# Nanobody mutations against a Streptomyces DUF6415 protein

The starting design was a 123-residue nanobody, modelled with its three CDR loops and part of its framework against a helical surface of a DUF6415 family natural product biosynthesis protein from Streptomyces. All structures and binding effects described here came from a prediction model, not from laboratory measurement.

Target sequence (possibly a single domain): MPLAVVPPLTPARVDAQLIRSTCERVIWQVTEAEATEYASTLDLLHGFIGLLLPTVSGRLRELRGEWAQTAGHVITRVEGALAVPEKEQGAEHLHDVAMLCRALLTLHELPAPAPAGA

Starting nanobody: QVQLVETGGGLVQAGGSLRLSCVASGGTFRSLAMGWFRQAPGKERDFVAGIGTLGGGTYYQDSVKGRFTISRDNAKNTVYLQMNSLKPEDTAVYYCKAYFLDPSNAPSLTPVWGRGTLVTVSS

Structure prediction before any mutation:
Amino acid sequence: MPLAVVPPLTPARVDAQLIRSTCERVIWQVTEAEATEYASTLDLLHGFIGLLLPTVSGRLRELRGEWAQTAGHVITRVEGALAVPEKEQGAEHLHDVAMLCRALLTLHELPAPAPAGA
Amino acid sequence: QVQLVETGGGLVQAGGSLRLSCVASGGTFRSLAMGWFRQAPGKERDFVAGIGTLGGGTYYQDSVKGRFTISRDNAKNTVYLQMNSLKPEDTAVYYCKAYFLDPSNAPSLTPVWGRGTLVTVSS
């Protein structure tokens, strides 16, 4: 058994389809949901951000300068959104968190630069 | 710097069909979400249909479900709205709306809107 073939497939994997559909439902379905529905959807989005934020942060050194700057800006906005007090977490906040989460997913999915000699 | 341009509006009789196009241009970018809104005279802009990116879903206002179909062509940075079985109530200016990541500009939660294309459905 080759040592290099033991893949890191078992760690918590980003479920891109679930994240995408959850964000899209919030983005396009402007509903006057009850406060309890805001909280549960927001908790789910916070979980997705918890998965995505470290991976995007870890990619900063490999991204091209403009995309690295964009990723840094999105990370800063995410950190600000996570600091919003619970009493200010209404429908507009939920939409903002969904958009930031969707942006993190895009940054996570950006292709790595091709190696030299590839 | 990303700009959205709608085309395909016009005058059509009730029961007819139209296909709207929205082309995104203006540098290197990644779309986050794209969709269509409409504004009838004297009313606010209302959601019509939305589409996610690769692997995402489609979303429709109830009144257009089954009649309108949103689709995309990623190679052309274009989103389409196929409108069938049109009714006079569908008369409106149709606007394309999108969110982008654009490395030449800071990311924004503020959407980009097109200028709109007029659809008139006569009885």
């Amino acid at each position: 058994m080759p040592l290099a073939v033991v893949p890191p497939l078992t760690p918590a994997r980003v479920d891109a389809q679930l994240i995408r559909s959850t964000c899209e439902r919030v983005i396009w379905q402007v509903t006057e949901a009850e406060a309890t529905e805001y909280a549960s959807t927001l908790d789910l989005l916070h979980g997705f951000i918890g998965l995505l934020l470290p991976t995007v942060s870890g990619r900063l050194r490999e991204l091209r300068g403009e995309w690295a700057q964009t990723a840094g800006h999105v990370i800063t906005r995410v950190e600000g959104a996570l600091a919003v007090p619970e009493k200010e977490q209404g429908a507009e906040h939920l939409h903002d968190v969904a958009m930031l989460c969707r942006a993190l997913l895009t940054l996570h999915e950006l292709p790595a630069p091709a190696p030299a000699g590839a | 710097q990303v700009q959205l341009v709608e085309t395909g509006g016009g005058l059509v009789q009730a029961g007819g069909s139209l296909r709207l196009s929205c082309v995104a241009s203006g540098g290197t970018f990644r779309s986050l979400a794209m969709g269509w809104f409409r504004q009838a005279p004297g009313k606010e802009r209302d959601f019509v249909a939305g589409i996610g990116t690769l692997g995402g879903g489609t979303y429709y206002q109830d009144s257009v479900k089954g009649r309108f179909t949103i689709s995309r062509d990623n190679a052309k940075n274009t989103v389409y709205l196929q409108m069938n079985s049109l009714k006079p109530e569908d008369t409106a200016v149709y606007y394309c709306k999108a969110y982008f990541l654009d490395p030449s500009n800071a990311p924004s939660l503020t959407p980009v809107w097109g200028r709109g294309t007029l659809v008139t459905v006569s009885s």

Residues are numbered sequentially along each chain, not by an antibody scheme. The binder's A33, F37, F47 and Y59 gathered around target W28, while its L32, Y99 and L109 met target M99. Binder R30, L101, P103 and P107 covered the patch around target W67 and T70. In CDR2, T53 hydrogen-bonded to target R102, and Y59 and the G57 backbone to target E24. Each trial mutated the current lead, the best design so far.

Trial 1. With G56→R in CDR2, the predicted result was a large loss of binding. The glycine had only grazed target R20 and E24, and the variant had no reliable pose. A long cationic side chain may have been crowded there or repelled by R20.

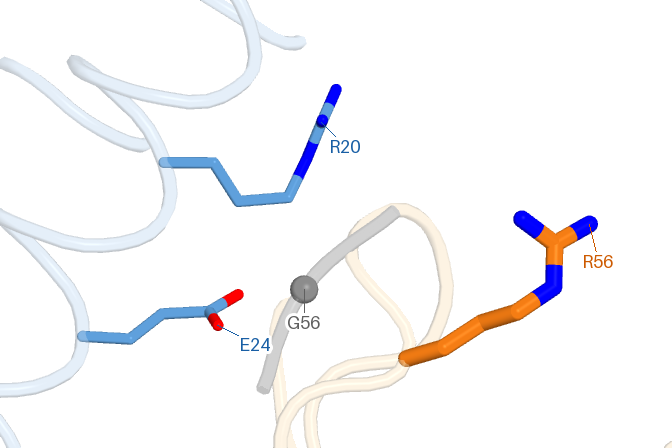
G56→R near target R20 and E24, with the old side chain in gray, the new one in orange and target residues in blue. Dashes in these pictures mark polar contacts in a single prediction; only those that persist from model to model count as bonds in the text.

Trial 2. The variant combining L32→Y in CDR1 with G50→E, I51→M and G56→R in CDR2 lost much of the lead's predicted strength. Binder L32 had rested on target M99, A103 and T106, and binder G50 and I51 lay at the edge of target W28. No convincing complex emerged. Since G56→R had done similar harm alone, little could be learned about the other mutations.

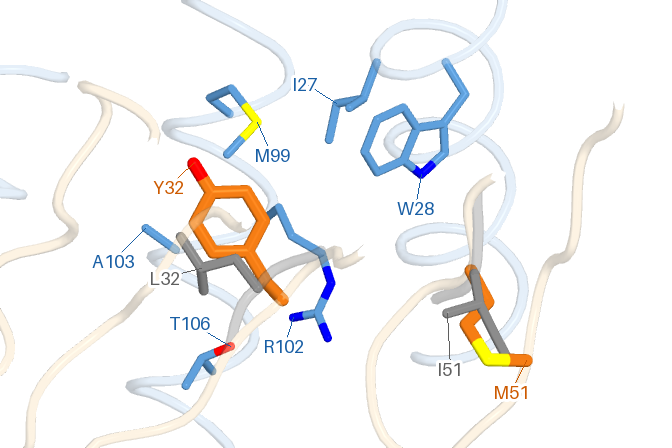
L32→Y and I51→M overlaid on the earlier pose, with target I27, W28, M99, R102, A103 and T106.

Trial 3. G52→D in CDR2 gave a looser predicted binder than the current lead. Where glycine had skimmed target E24, aspartate pressed against target R20 and E24, and the binder's G57 lost its backbone hydrogen bond to E24. Repulsion between the acids probably outweighed the gains, which included a hydrogen bond from the binder's L32 backbone to target R102.

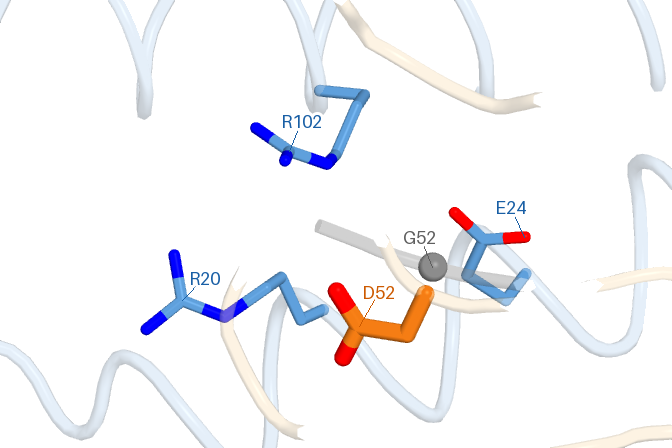
G52→D with target R20, E24 and R102.

Trial 4. According to the model, P111→S in CDR3 increased binding. Neither residue made steady contact with the target, although nearby binder S108 now settled against target T70. Removing the rigid proline may have let the loop adjust, but the contacts did not establish a cause. The mutation was carried forward in the new lead.

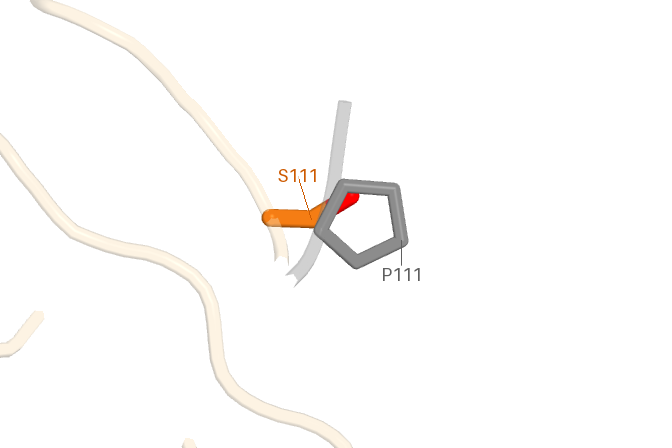
P111→S, with no target residue near enough to be drawn.

Trial 5. Versus the current lead, the S108→R variant was probably a much weaker binder. The CDR3 serine had lain against target T70 and hydrogen-bonded to it, and with arginine the model could not place the binder reliably. In this pose, the site seemed to suit a small polar residue better than a long charged one.

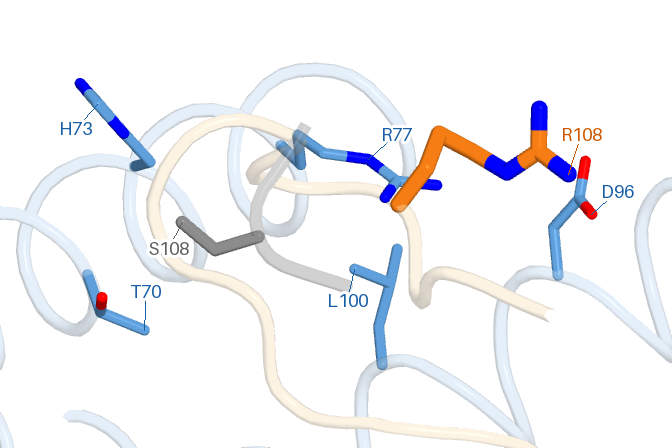
S108→R overlaid on the earlier pose, with target T70, H73, R77, D96 and L100.

Trial 6. When the binder took on G57→S in CDR2, predicted binding fell. The glycine's backbone hydrogen bond to target E24 gave way to glancing contacts with target Q17 and E24, and binder G55 lost its backbone bond to Q17. The loop may have needed glycine's flexibility to present its backbone to these residues.

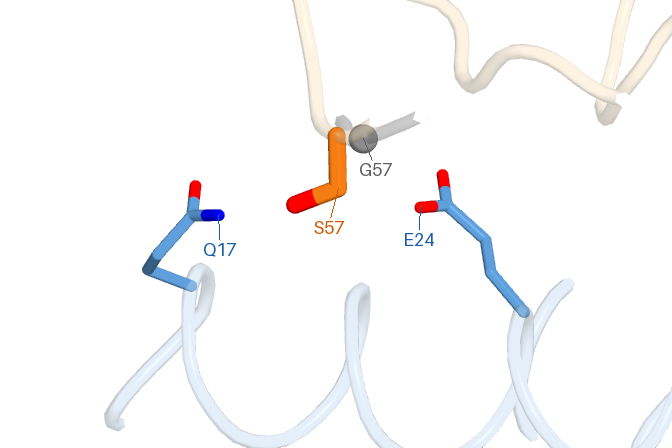
G57→S with target Q17 and E24.

Trial 7. The interaction made by G52→D, now on the S111 background, was computed to be far weaker than the lead's. The aspartate again met target R20 and sat close to the like charge of target E24. Binder L32 gained its backbone bond to target R102, but binder G55 and G57 lost theirs to target Q17 and E24. An acid facing E24 seemed to unsettle CDR2.

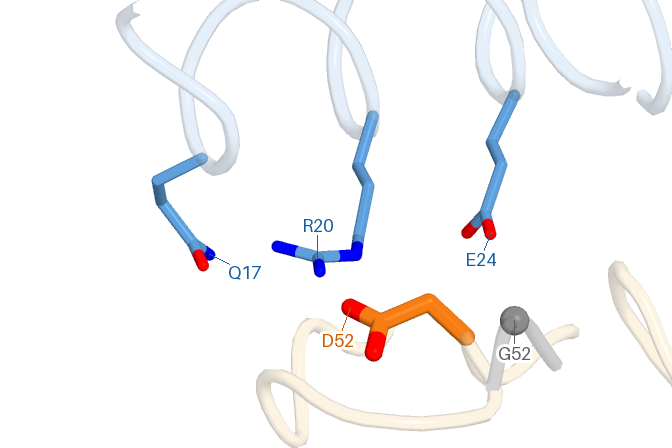
G52→D with target Q17, R20 and E24.

Trial 8. L101→F in CDR3 produced a much looser binder in the prediction. The leucine had nestled among target W67, A103, T106 and L107, and its replacement left no dependable pose. Phenylalanine is also hydrophobic, so the likely problem was its larger, flatter shape.

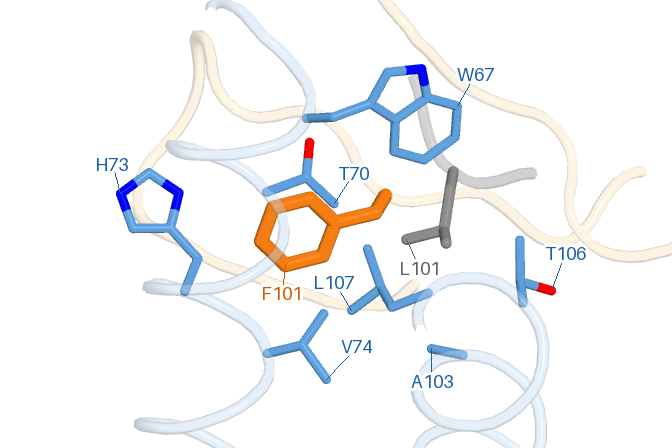
L101→F with target W67, T70, H73, V74, A103, T106 and L107.

Trial 9. According to the model, G52→D and T53→I in CDR2, with P103→F and S104→D in CDR3, left binding about the same. The pose nevertheless shifted. Binder D52 now formed a salt bridge with target R102 and a hydrogen bond to target T106, while I53 lost the threonine's bond to R102. Binder F103 lay on target Q69 and H73, away from the proline's place on E66 and W67, and binder D104 made no steady contact. Binder R30 exchanged its packing for polar bonds to target E66 and T70. Gains and losses apparently cancelled, and the lead was unchanged.

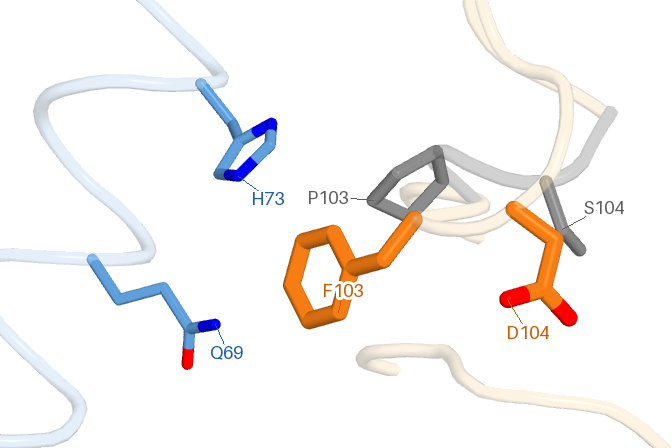
P103→F and S104→D with target Q69 and H73, the earlier binder overlaid on the variant's pose.

Trial 10. Against the current lead, the L101→Q variant was expected to bind far more weakly. A polar amide replaced the leucine in the largely nonpolar hollow by target W67 and L107, and no clear pose was found. Together with trial 8, this suggested that the site needed both leucine's shape and its hydrophobicity in this pose.

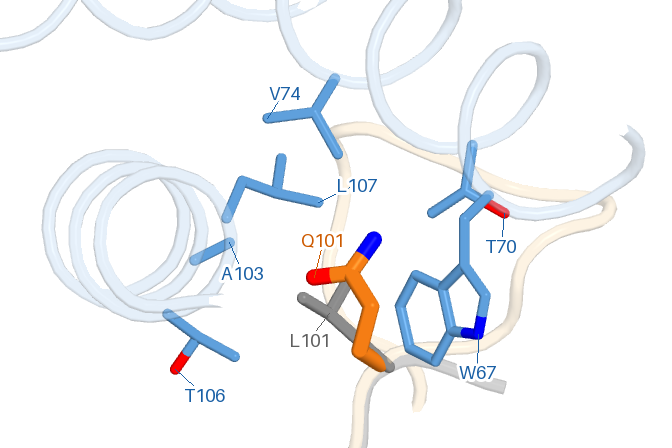
L101→Q overlaid on the earlier pose, with target W67, T70, V74, A103, T106 and L107.

Trial 11. With Y99→R in CDR3, the modelled result was a steep loss of binding. The tyrosine had covered target I27, W28, H95 and M99 and hydrogen-bonded to H95, whereas the arginine variant had no trustworthy placement. A flexible, charged side chain was probably a poor substitute for an aromatic ring on this mostly hydrophobic patch.

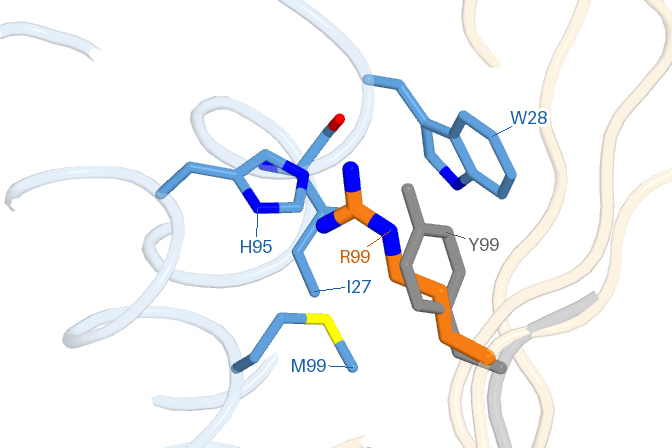
Y99→R overlaid on the earlier pose, with target I27, W28, H95 and M99.

Trial 12. The variant carrying G55→R and G57→S in CDR2 with Y99→L and P103→Y in CDR3 fell far below the lead in predicted strength. The mutations affected both glycines that bonded to target Q17 and E24, the ring on target M99, and the proline on target E66 and W67. The pose was unresolved, and no single mutation could be blamed.

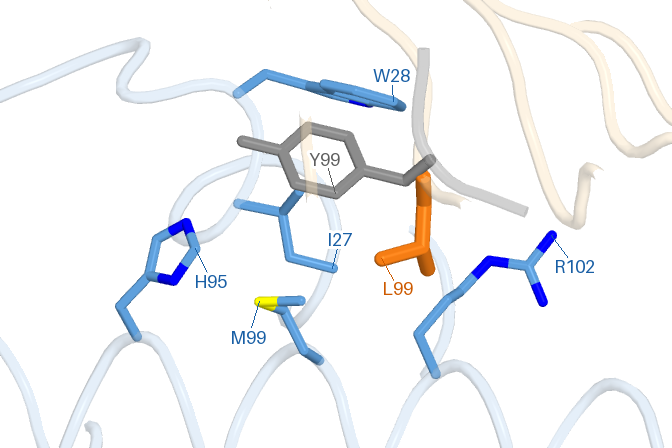
Y99→L with target I27, W28, H95, M99 and R102.

Trial 13. G55→R on its own made a much looser predicted binder. The glycine's backbone bond to target Q17 was replaced by a positive charge close to target R20. Binder R30 and L101 also lost their contacts with target L110 and L107, respectively. Charge repulsion may have disturbed the fit well beyond CDR2.

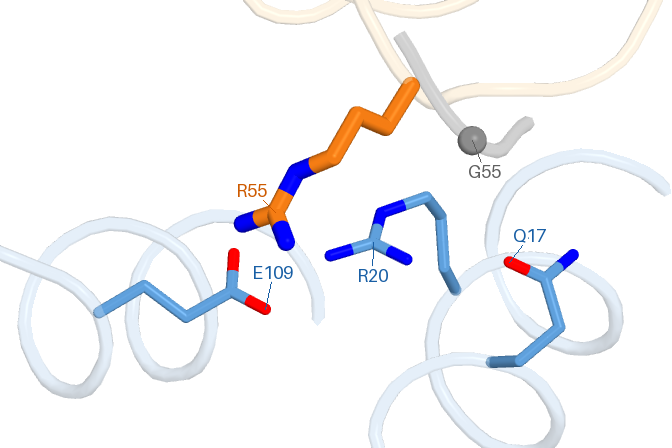
G55→R with target Q17, R20 and E109.

Trial 14. According to the model, G52→D in CDR2 with P103→F, P107→G and S108→R in CDR3 increased binding. The pose shifted, and the contacts resembled those of trial 9. Binder D52 made a salt bridge with target R102 and a hydrogen bond to target T106, F103 rested on target H73, and R30 bonded to target E66 and T70. Binder G107 only brushed target H73 and R77, while binder R108 gave up the serine's bond to T70 and sat near the like charge of R77. G52→D and S108→R had each been harmful alone, so the benefit seemed to depend on the combination and its new pose. All four mutations were carried forward.

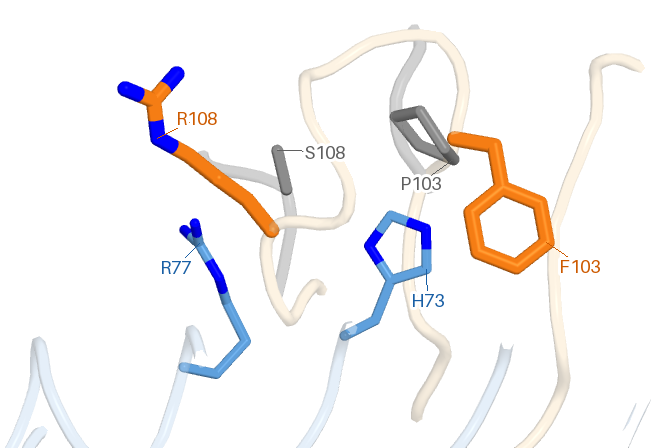
P103→F and S108→R with target H73 and R77, the earlier binder overlaid on the variant's pose.

Trial 15. Versus the current lead, the A33→D variant was probably an equally good binder. The CDR1 aspartate kept the alanine's contacts with target W28 and M99 and added a salt bridge to target R102, but binder D52 lost its hydrogen bond to target T106. The changes may have offset each other, and the mutation was not kept.

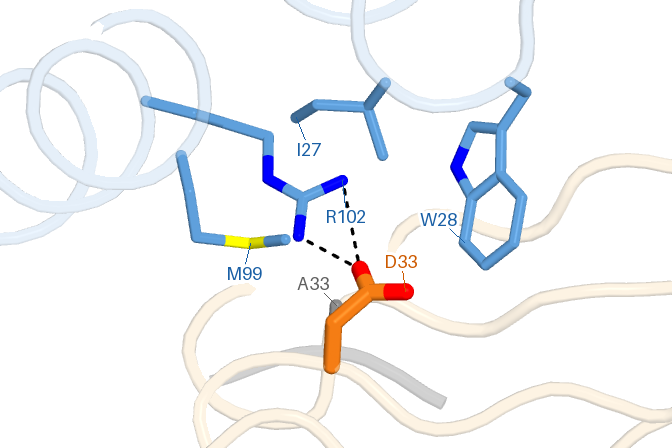
A33→D with target I27, W28, M99 and R102.

Trial 16. When the binder took on G35→R in CDR1, D52→N and G55→A in CDR2, and L109→P in CDR3, predicted binding dropped sharply. The set added bulk beside target W28, removed the charge paired with target R102, and replaced the leucine lying on target D96, M99 and L100. No reliable complex was obtained, and these effects could not be separated.

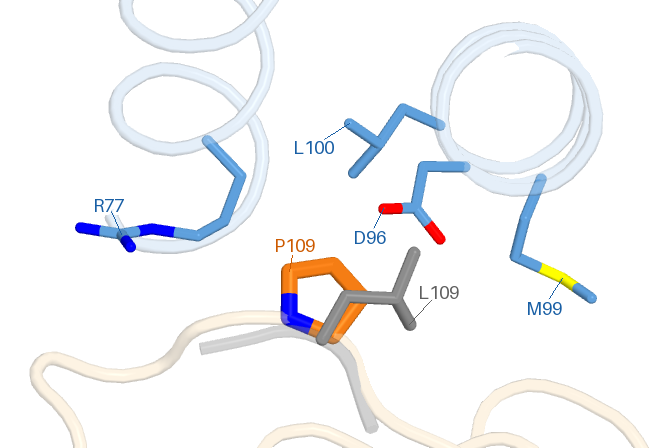
L109→P overlaid on the earlier pose, with target R77, D96, M99 and L100.

Trial 17. The interaction made by the L32→S variant was modelled as much weaker than the lead's. This CDR1 leucine had leaned on target M99 while its backbone hydrogen-bonded to target R102, and the serine variant had no settled pose. Serine could in principle make the same backbone bond, so the lost hydrophobic contact was the likelier cause.

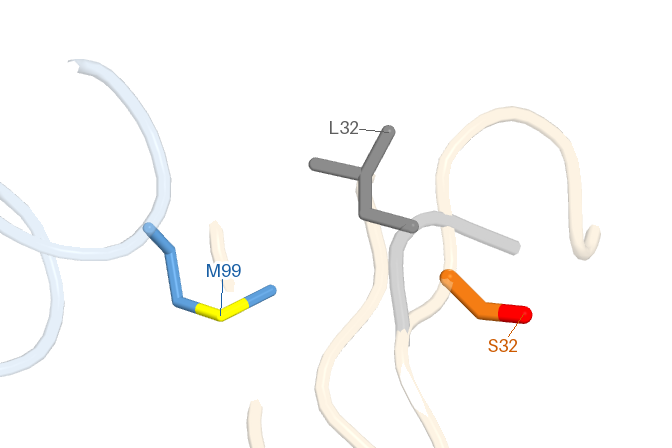
L32→S with target M99.

The best design overall came from trial 14. It carried G52→D, P103→F, P107→G, S108→R and P111→S, had a confidently modelled interface, and was predicted to bind far better than the starting design.

Final nanobody: QVQLVETGGGLVQAGGSLRLSCVASGGTFRSLAMGWFRQAPGKERDFVAGIDTLGGGTYYQDSVKGRFTISRDNAKNTVYLQMNSLKPEDTAVYYCKAYFLDFSNAGRLTSVWGRGTLVTVSS

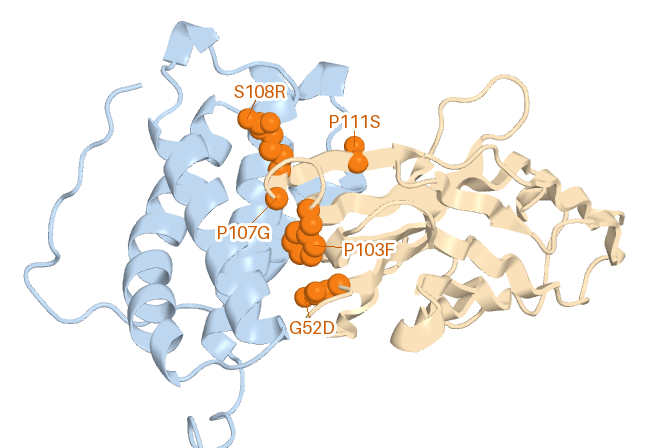
The whole final complex, with the target in pale blue, the binder in pale orange and side chains that differ from the start as orange spheres.

The predictions favored hydrophobic cover for target W28 and M99. Binder A33, F37 and F47 surrounded W28, and binder L32, A33, Y99 and L109 met M99, with the substitution results supporting leucine at 32 and tyrosine at 99. The patch at target W67, A103 and T106 also took a leucine, binder L101 in the early pose and L54 in the final one. Around this core, the favored design paired binder D52 with target R102 and binder R30 with target E66, and laid the ring of binder F103 on target H73, although none of these contacts was tested in isolation.

In the early pose, the predictions disfavored an acid facing target E24, arginine near target R20, loss of the binder's glycines at 55 to 57, and a bulkier or polar residue at binder position 101. Charged residues at binder positions 52 and 108 were tolerated only alongside other mutations in the shifted pose, so a charge is best judged by the target residues it ends up facing.